# A minibinder against a phage gp6-like connector protein

Our target is a phage gp6-like head-tail connector protein from Sphingobacteriaceae, possibly a single domain of it.

The target sequence: MTTKEILKLYKIEMIIEQVNGYKIKNFIGGGDMEPFFSLAYATADTVDEDVIPAIQHFLNGNIPPIDPDLGGIGALATIYSDAVRFHNPYNGEIEQTIPLEHFKIIALAWRDFLLH

The starting design, an 86-residue minibinder: QKFDLDTRDSRYFLFRFVIYSKVLVHVLPPDEFKELVRELLEAVLGKEVSEEDIQEFFEEFLELAEAGDNMAMAELVLEFIEKHQQ

The two are predicted to dock like this:
């Protein structure tokens, strides 16, 4: 699937909003991915330094070194070799499961959007 | 009416407020921004909060918003709500 098809599948929009002349880049939709990217990983540097390397580590078949968790209060994601799973931070229940290959494409699309 | 942080809608509402606060700190006078923050926190809690508690919260929140520290802002908001809901 193309990047555009995957964004449509998850109902994701990456938009620029203007507030009194000041511009904000927002990740809208995608369930728990919305706060994950808009709040915790809202800069290209954080996506490149923290998110992409973790995804690639597990896609390469490596076991997690110590902590497979990303995010935090906004959206807690645990990365596995096949998928990322988002958990409710207050009761621990899985709220969403996304194939890791889809998550990589989405993360790269967001990173590219943040750069431009 | 208690704000239930277990729901996704409630969490997303607060997180969007944090995201927009990074802009609002630059476009609103501080007194107006403080009153917006007070109104939000009191609406979430379903009760009035003392001026002393709001002022103490706002001083830290404003500094974090000017720094653009999303996660610290989110933690501060959630800690305040949890402290005052008990």
């Amino acid at each position: 699937m193309t990047t555009k098809e995957i964004l449509k599948l998850y109902k994701i929009e990456m938009i620029i909003e203007q507030v009194n002349g000041y511009k904000i880049k927002n990740f809208i939709g995608g369930g728990d991915m919305e706060p994950f990217f808009s709040l915790a990983y809202a800069t290209a540097d954080t996506v490149d330094e923290d998110v992409i390397p973790a995804i690639q580590h597990f896609l390469n078949g490596n076991i997690p070194p110590i902590d497979p968790d990303l995010g935090g209060i906004g959206a807690l994601a645990t990365i596995y070799s096949d998928a990322v799973r988002f958990h409710n931070p207050y009761n621990g229940e899985i709220e969403q499961t996304i194939p890791l290959e889809h998550f990589k494409i989405i993360a790269l699309a967001w990173r590219d959007f943040l750069l431009h | 009416q208690k704000f239930d942080l277990d729901t996704r809608d409630s969490r997303y509402f607060l997180f969007r407020f944090v995201i927009y606060s990074k802009v609002l700190v630059h476009v609103l006078p501080p007194d107006e921004f403080k009153e917006l923050v007070r109104e939000l926190l009191e609406a979430v809690l379903g009760k009035e909060v003392s001026e002393e508690d709001i002022q103490e919260f706002f001083e830290e929140f404003l500094e974090l918003a000017e720094a653009g520290d999303n996660m610290a802002m989110a933690e501060l908001v959630l800690e305040f709500i949890e402290k005052h809901q008990q």

The binder sits mainly on its helices 1 and 4. Helix 1 runs from the target's acidic Asp32 and Glu95, across Pro35 and Leu39, to the strands carrying Val19, Tyr22 and Ile24. Helix 4 covers the target's Leu39 and Ile73, while the binder's N-terminal loop meets its Asn88 and Tyr90.

All the structures and binding changes here come from computation, not experiment. Each round makes replacements in the working design, meaning the best one so far.

## Around the target's Leu39 and acidic patch

Round 1 changes the binder's Asn70 to His. This helix 4 asparagine rests on the target's Leu39 and hydrogen bonds to its backbone. The predicted change in binding is a decrease, and we keep the starting design. No reliable bound structure emerges, so we can only suppose that a ring fits poorly this close to the target's backbone.

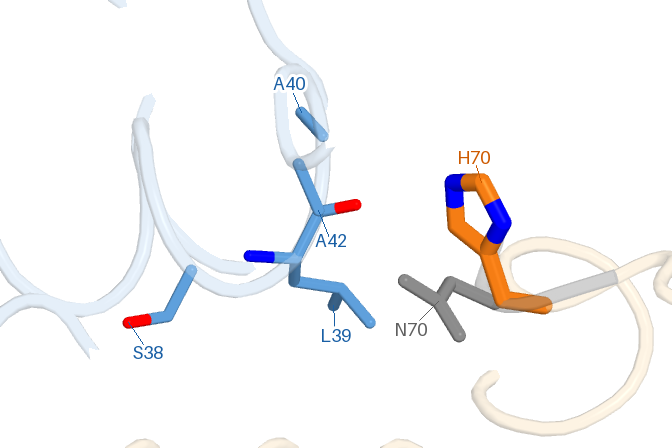
Asn70 to His beside the target's Ser38, Leu39, Ala40 and Ala42, with the old side chain gray, the new one orange and target residues blue. Only one of the repeated predictions is pictured each time, with dashes for its possible hydrogen bonds; the text counts only contacts that most of the models share.

Round 2 makes two replacements in helix 1, Arg11 to Lys and Val27 to Asp. Arg11 lies against the target's Pro89 and forms a salt bridge with Glu95; Val27 touches the target's Asn20. Compared with the working design, the pair produces looser predicted binding and is dropped. The variant's placement is uncertain. Lysine lacks arginine's broad hydrogen-bonding head, and aspartate puts charge at a packing position, so either could be responsible.

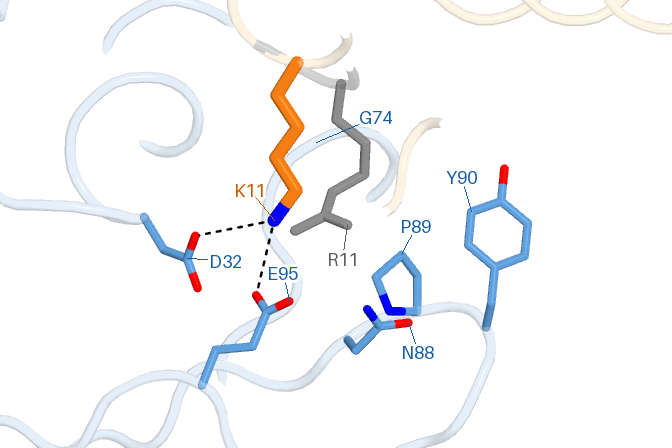
Arg11 to Lys, with the target's Asp32, Pro89 and Glu95.

Round 3 takes Asp6 to Gly and Phe15 to Val. In the loop, Asp6 makes a backbone hydrogen bond to the target's Asn88; in helix 1, Phe15 covers the target's Pro35, Leu39 and Gly74. So, this variant versus the working design: it is predicted to bind far tighter, and we carry it forward.

Gly6 keeps the backbone bond, and Val15 still meets Pro35 and Leu39. The binder's Arg11 now reaches the target's Asp32 and Gly74, and Arg8 reaches Gly31, although Tyr12 lets go of Asp32 and Ile19 leaves Ser38. Removing the ring may let helix 1 settle, and removing an acid may suit this acidic region. We cannot divide the credit.

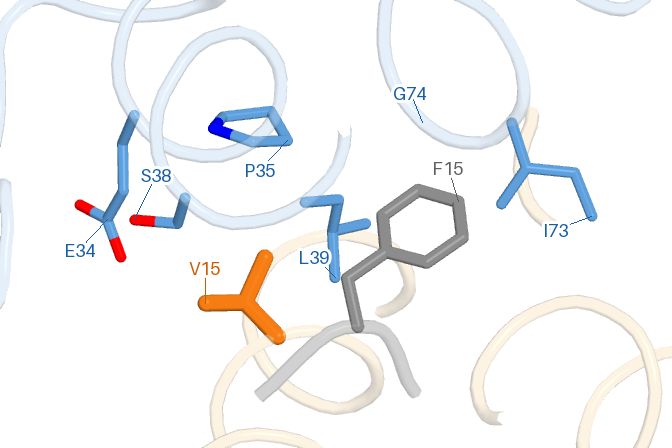
Phe15 to Val, with the target's Pro35, Ser38, Leu39 and Gly74.

Round 4 pairs Arg16 to Lys with Asn70 to Ser. Arg16, in helix 1, forms a salt bridge with the target's Glu34, while Asn70 touches Leu39 and now bonds to the target's Ser38 backbone. Our model estimates that the pair diminishes binding, so we leave it. Lys16 only grazes the target's Ile28 and Glu34, and Ser70 only grazes Leu39. Both shorter side chains seem to fall short of their partners.

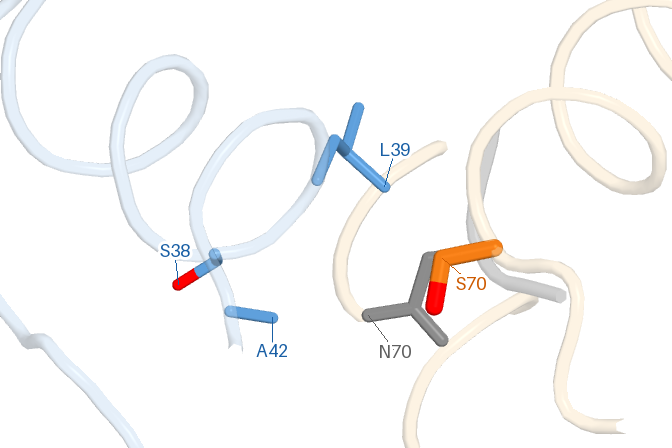
Asn70 to Ser, with the target's Ser38, Leu39 and Ala42.

## The rim of the interface and the N-terminal loop

Round 5 combines Tyr12 to Asp, Arg16 to Lys and Glu82 to Trp. Tyr12, in helix 1, bonds to the target's Gly31 backbone and leans on Glu34 and Pro35. Arg16 pairs with Glu34, and Glu82, in helix 4, hydrogen bonds to the target's Tyr90. The computed effect is a decrease in binding, and the working design stands. None of the new residues holds a lasting contact, and the binder's Leu5 loses Tyr90. Repulsion between Asp12 and the target's acids is one plausible contributor.

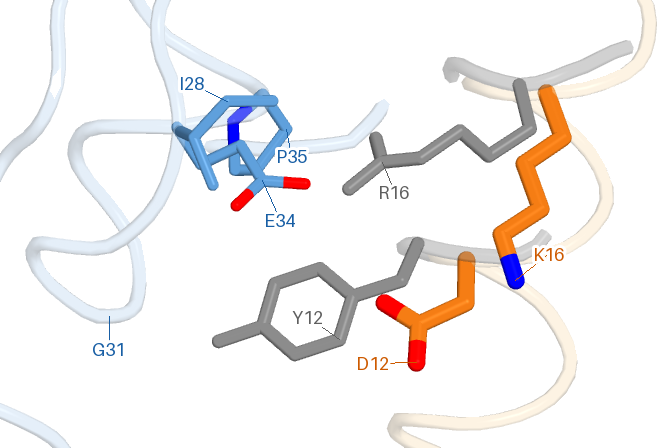
Tyr12 to Asp and Arg16 to Lys, with the target's Ile28, Gly31, Glu34 and Pro35.

Round 6 changes Leu5 to Ile, where the binder's loop rests on the target's Tyr90. Against the working design, this produces tighter predicted binding, and we adopt it. Ile5 keeps that contact. Elsewhere, the binder's Arg11 gains a hydrogen bond to the target's Gly74 backbone, while Glu82 loses its bond to Tyr90. Isoleucine branches nearer the backbone and may steady the loop, though the contacts give no clear explanation.

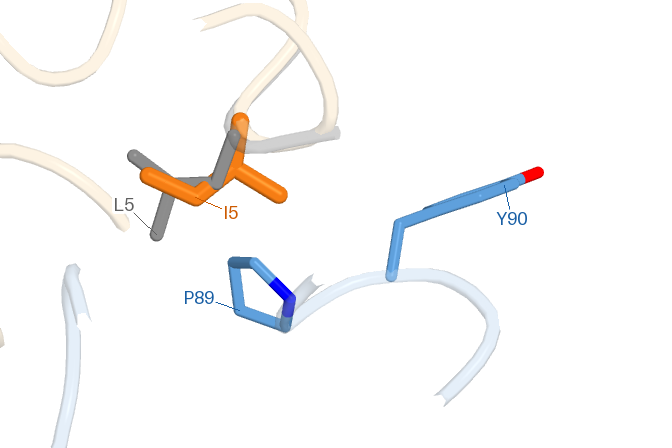
Leu5 to Ile, with the target's Pro89 and Tyr90.

## Along helix 1

Round 7 brings Arg8 to Glu, Tyr12 to Arg and Val23 to Gly. Arg8 touches the target's Gly31 and pairs with Asp32, Tyr12 meets Gly31, Glu34 and Pro35, and Val23 sits on the target's Val19, Tyr22 and Ile24. Set beside the working design, this variant is expected to bind more weakly, and we discard it.

Arg12 forms a salt bridge with Glu34, but Glu8 has no stable partner and Gly23 hardly reaches the strands. The binder's Arg11 loses Asp32, and Arg16 loses Glu34. Reversing a charge beside an acid and stripping away a nonpolar side chain probably outweigh the new pairing.

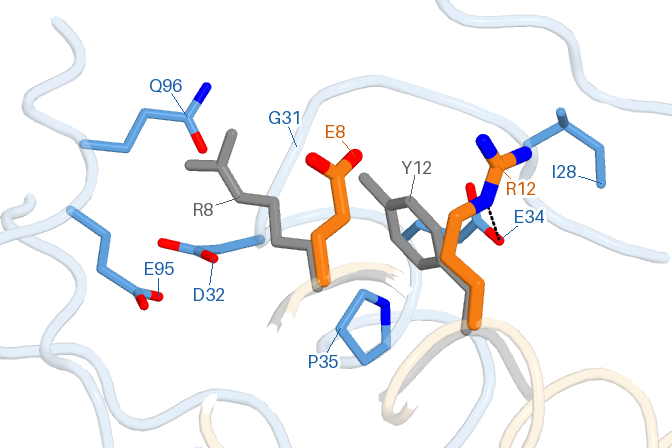
Tyr12 to Arg and Arg8 to Glu, with the target's Gly31, Asp32, Glu34 and Glu95.

Round 8 tries Val15 to Ile, Tyr20 to Phe and Val23 to Leu. Val15 touches the target's Pro35, Ser38 and Leu39. Tyr20 hydrogen bonds to the target's Glu17 and lies on Ile24, with Val23 on the same strands. Our model estimates that binding falls, so the working design stays.

Ile15 and Leu23 both touch more of the target, but Phe20, lacking the hydroxyl, only brushes Glu17. The binder's Tyr12 also loses Gly31 and Pro35. The missing hydroxyl may be the cost, or the added bulk may displace the helix.

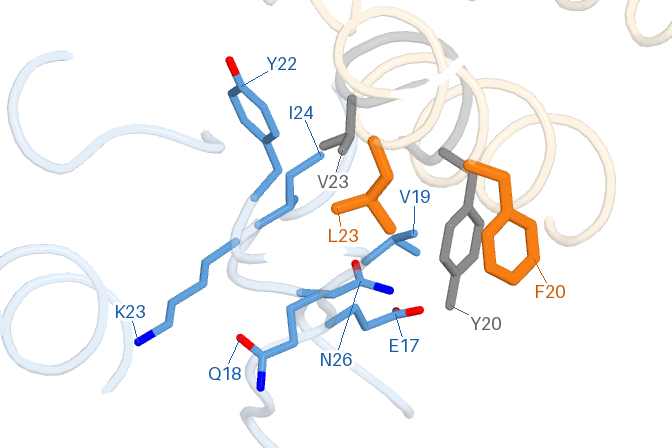
Val23 to Leu and Tyr20 to Phe, with the target's Glu17, Val19, Tyr22 and Ile24.

## Helix 4 and the target's Ile73

Round 9 takes Arg8 to Gln, Leu62 to Lys and Met71 to Glu. Arg8 pairs with the target's Asp32, and Leu62, in helix 3, is away from the interface. Met71, in helix 4, spans the target's Leu39, Ala40, Gly72 and Ile73. The predicted change is a decrease in binding, and we pass over it.

Gln8 holds Asp32 with just a hydrogen bond, and Lys62 makes no persistent contact. Glu71 stays on Gly72 and Ile73, bonding to the latter's backbone, but gives up Leu39 and Ala40. Weaker charge pairing and lost nonpolar cover are both likely costs.

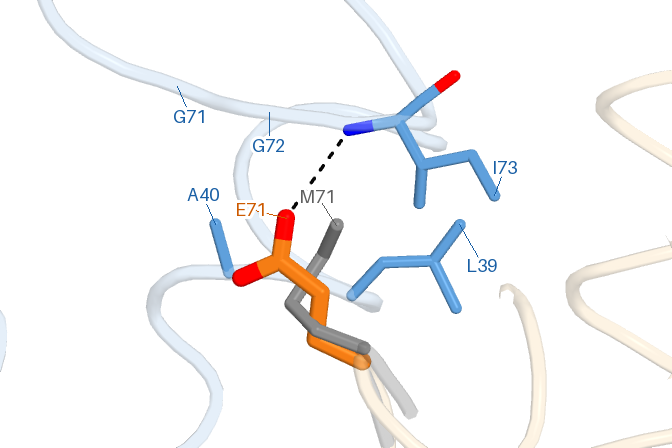
Met71 to Glu, with the target's Leu39, Ala40, Gly72 and Ile73.

Round 10 changes His26 to Thr in helix 1 and Glu75 to Leu in helix 4. His26 lies against the target's Tyr22, and Glu75 against its Ile73. Together they produce looser computed binding than the working design, and neither is kept. Thr26 scarcely reaches Tyr22, while Leu75 keeps the existing contact. Losing the histidine ring may matter, but the replacements are not tested separately.

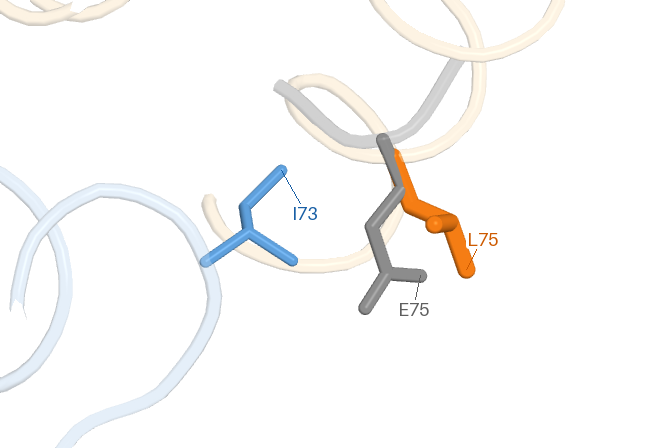
Glu75 to Leu, with the target's Ile73.

Round 11 combines Lys2 to Arg, Asp4 to Asn and Leu78 to Val. The first two are loop residues without regular target contacts; Leu78, in helix 4, touches the target's Ile73. So, against the working design, this variant is predicted to bind tighter, and it takes over.

Arg2 remains free, Asn4 brushes the target's Tyr90, and Val78 stays on Ile73. The binder's Arg11 loses its bond to the target's Gly74 backbone. These contacts do not explain the gain, though shedding another negative charge could help against an acidic target.

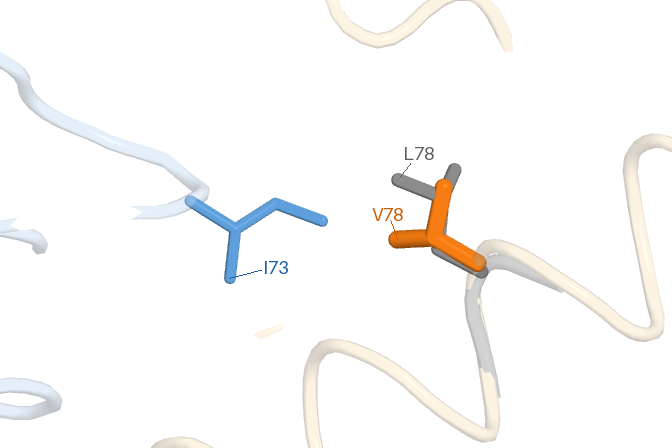
Leu78 to Val, with the target's Ile73.

Round 12 changes the binder's Ala74 to Gln, at a helix 4 position touching the target's Leu39. Our model estimates that this greatly diminishes binding, and we retain alanine. Gln74 meets the target's Ile73 instead. The binder's Arg11 regains its bond to the target's Gly74, but Val15 and Asn70 both lose Ser38, and Ile5 loses Pro89. The space probably fits only a small side chain, so glutamine shifts the surrounding interface.

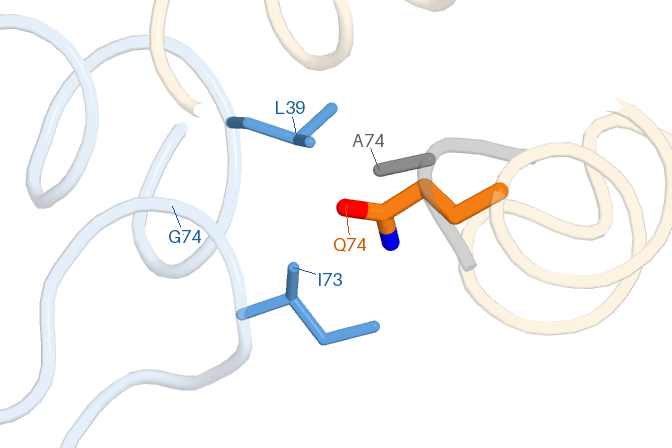
Ala74 to Gln, with the target's Leu39, Ile73 and Gly74.

Round 13 brings Leu24 to Lys, Pro30 to Glu and Asn70 to His. Leu24, in helix 1, grazes the target's Val19, and Pro30, in helix 2, has no regular target contact. Asn70 holds the target's Ser38 backbone and touches Leu39. The predicted change is a large decrease in binding, so we set it aside. Again there is no dependable bound structure. His70 was unfavorable alone, and the other replacements might also disturb the binder's fold.

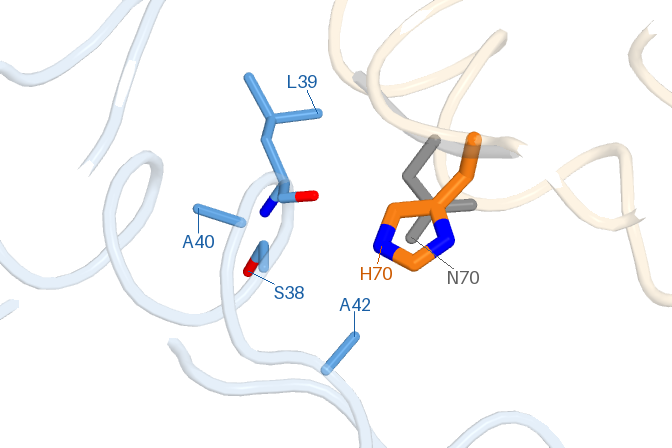
Asn70 to His, with the variant laid onto the earlier design's pose beside the target's Ser38, Leu39, Ala40 and Ala42.

Round 14 takes Glu75 to Arg, reversing the charge of a binder residue that rests on the target's Ile73. This produces roughly equivalent predicted binding, and the working design keeps glutamate. Arg75 makes the same contact. Presumably the carbon stem of either side chain does the packing, while the charged tip faces water.

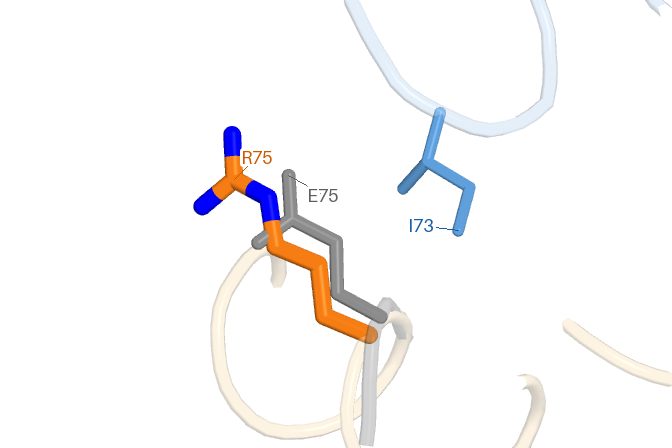
Glu75 to Arg, with the target's Ile73.

## The polar contacts of helix 1

Round 15 combines Arg11 to Val, Val18 to Ile and Tyr20 to Ile. Arg11 bridges the target's Asp32 and Glu95 and lies against Gly74 and Pro89. Val18 touches the target's Leu39, and Tyr20 bonds to Glu17 while covering Val19 and Ile24. Versus the working design, this variant is expected to bind far more weakly, and we drop it.

Val11 touches the target's Pro35 and Gly74 but cannot form salt bridges. Ile18 keeps Leu39, and Ile20 loses hold of the target. Removing polar anchors from both ends of this face is the likely cause, though their shares are unknown.

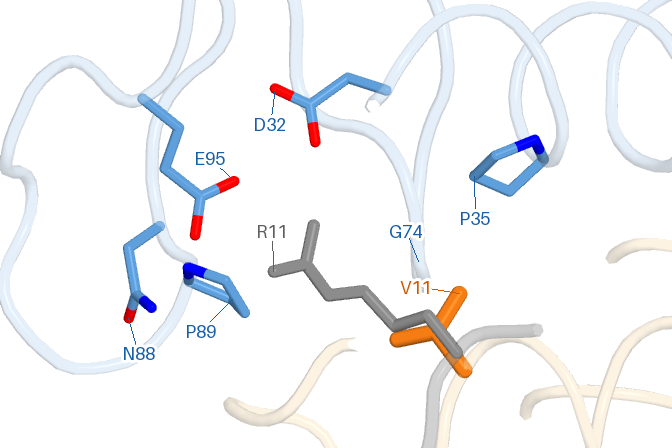
Arg11 to Val, with the target's Asp32, Pro35, Gly74, Pro89 and Glu95.

Round 16 changes Tyr12 to Leu. The tyrosine bonds to the target's Gly31 backbone and rests on Glu34 and Pro35. Our model estimates that binding is essentially unchanged, so tyrosine stays. Leu12 retains only the Glu34 contact, which suggests that the ring and its hydrogen bond add little here.

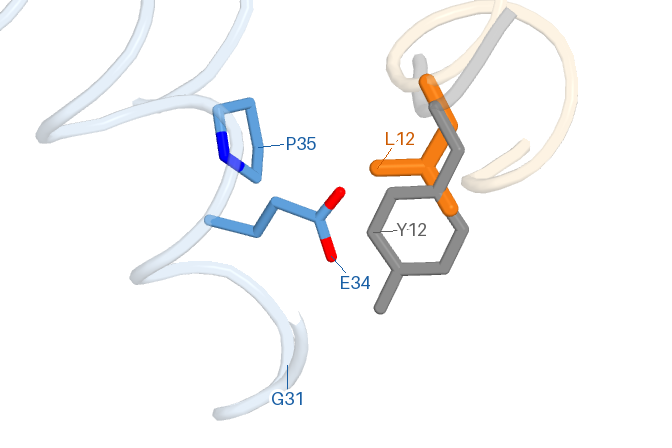
Tyr12 to Leu, with the target's Gly31, Glu34 and Pro35.

## What this target wants

The best design comes from round 11. It carries Lys2 to Arg, Asp4 to Asn, Leu5 to Ile, Asp6 to Gly, Phe15 to Val and Leu78 to Val. It has a confidently modelled interface and is predicted to bind far better than the start.

Its sequence: QRFNIGTRDSRYFLVRFVIYSKVLVHVLPPDEFKELVRELLEAVLGKEVSEEDIQEFFEEFLELAEAGDNMAMAELVVEFIEKHQQ

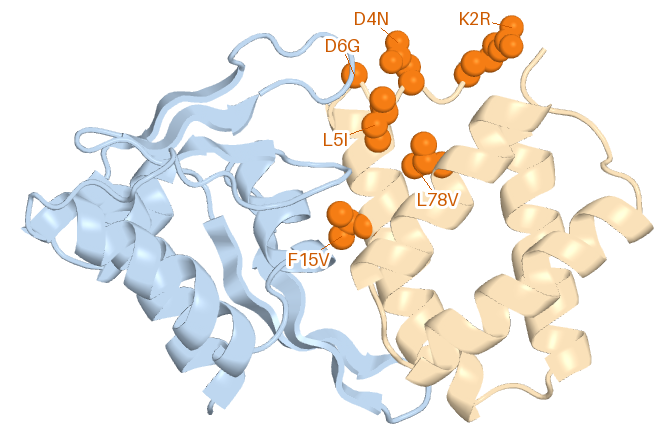
The whole final complex, with the target pale blue, the binder pale orange and the side chains that differ from the start as orange spheres.

The predictions favor arginines at binder positions 8 and 11, facing the target's Asp32 and Glu95, and tyrosine at 20 to reach Glu17. They favor compact valines at 15 and 18 over the target's Leu39, and at 23 on its strands. Most of this evidence comes from combined replacements, so individual preferences remain tentative.

On helix 4, they favor Asn70 against the target's backbone, a nonpolar Met71, a small Ala74, and Val78 on the target's Ile73. In the loop, they favor Ile5 on the target's Pro89 and Tyr90, followed by Gly6. Binder position 75 accepts glutamate or arginine, and position 12 accepts tyrosine or leucine.

The predictions argue against bulk at binder positions 70 and 74, new acids facing the target's acidic patch, and trading polar anchors for nonpolar side chains.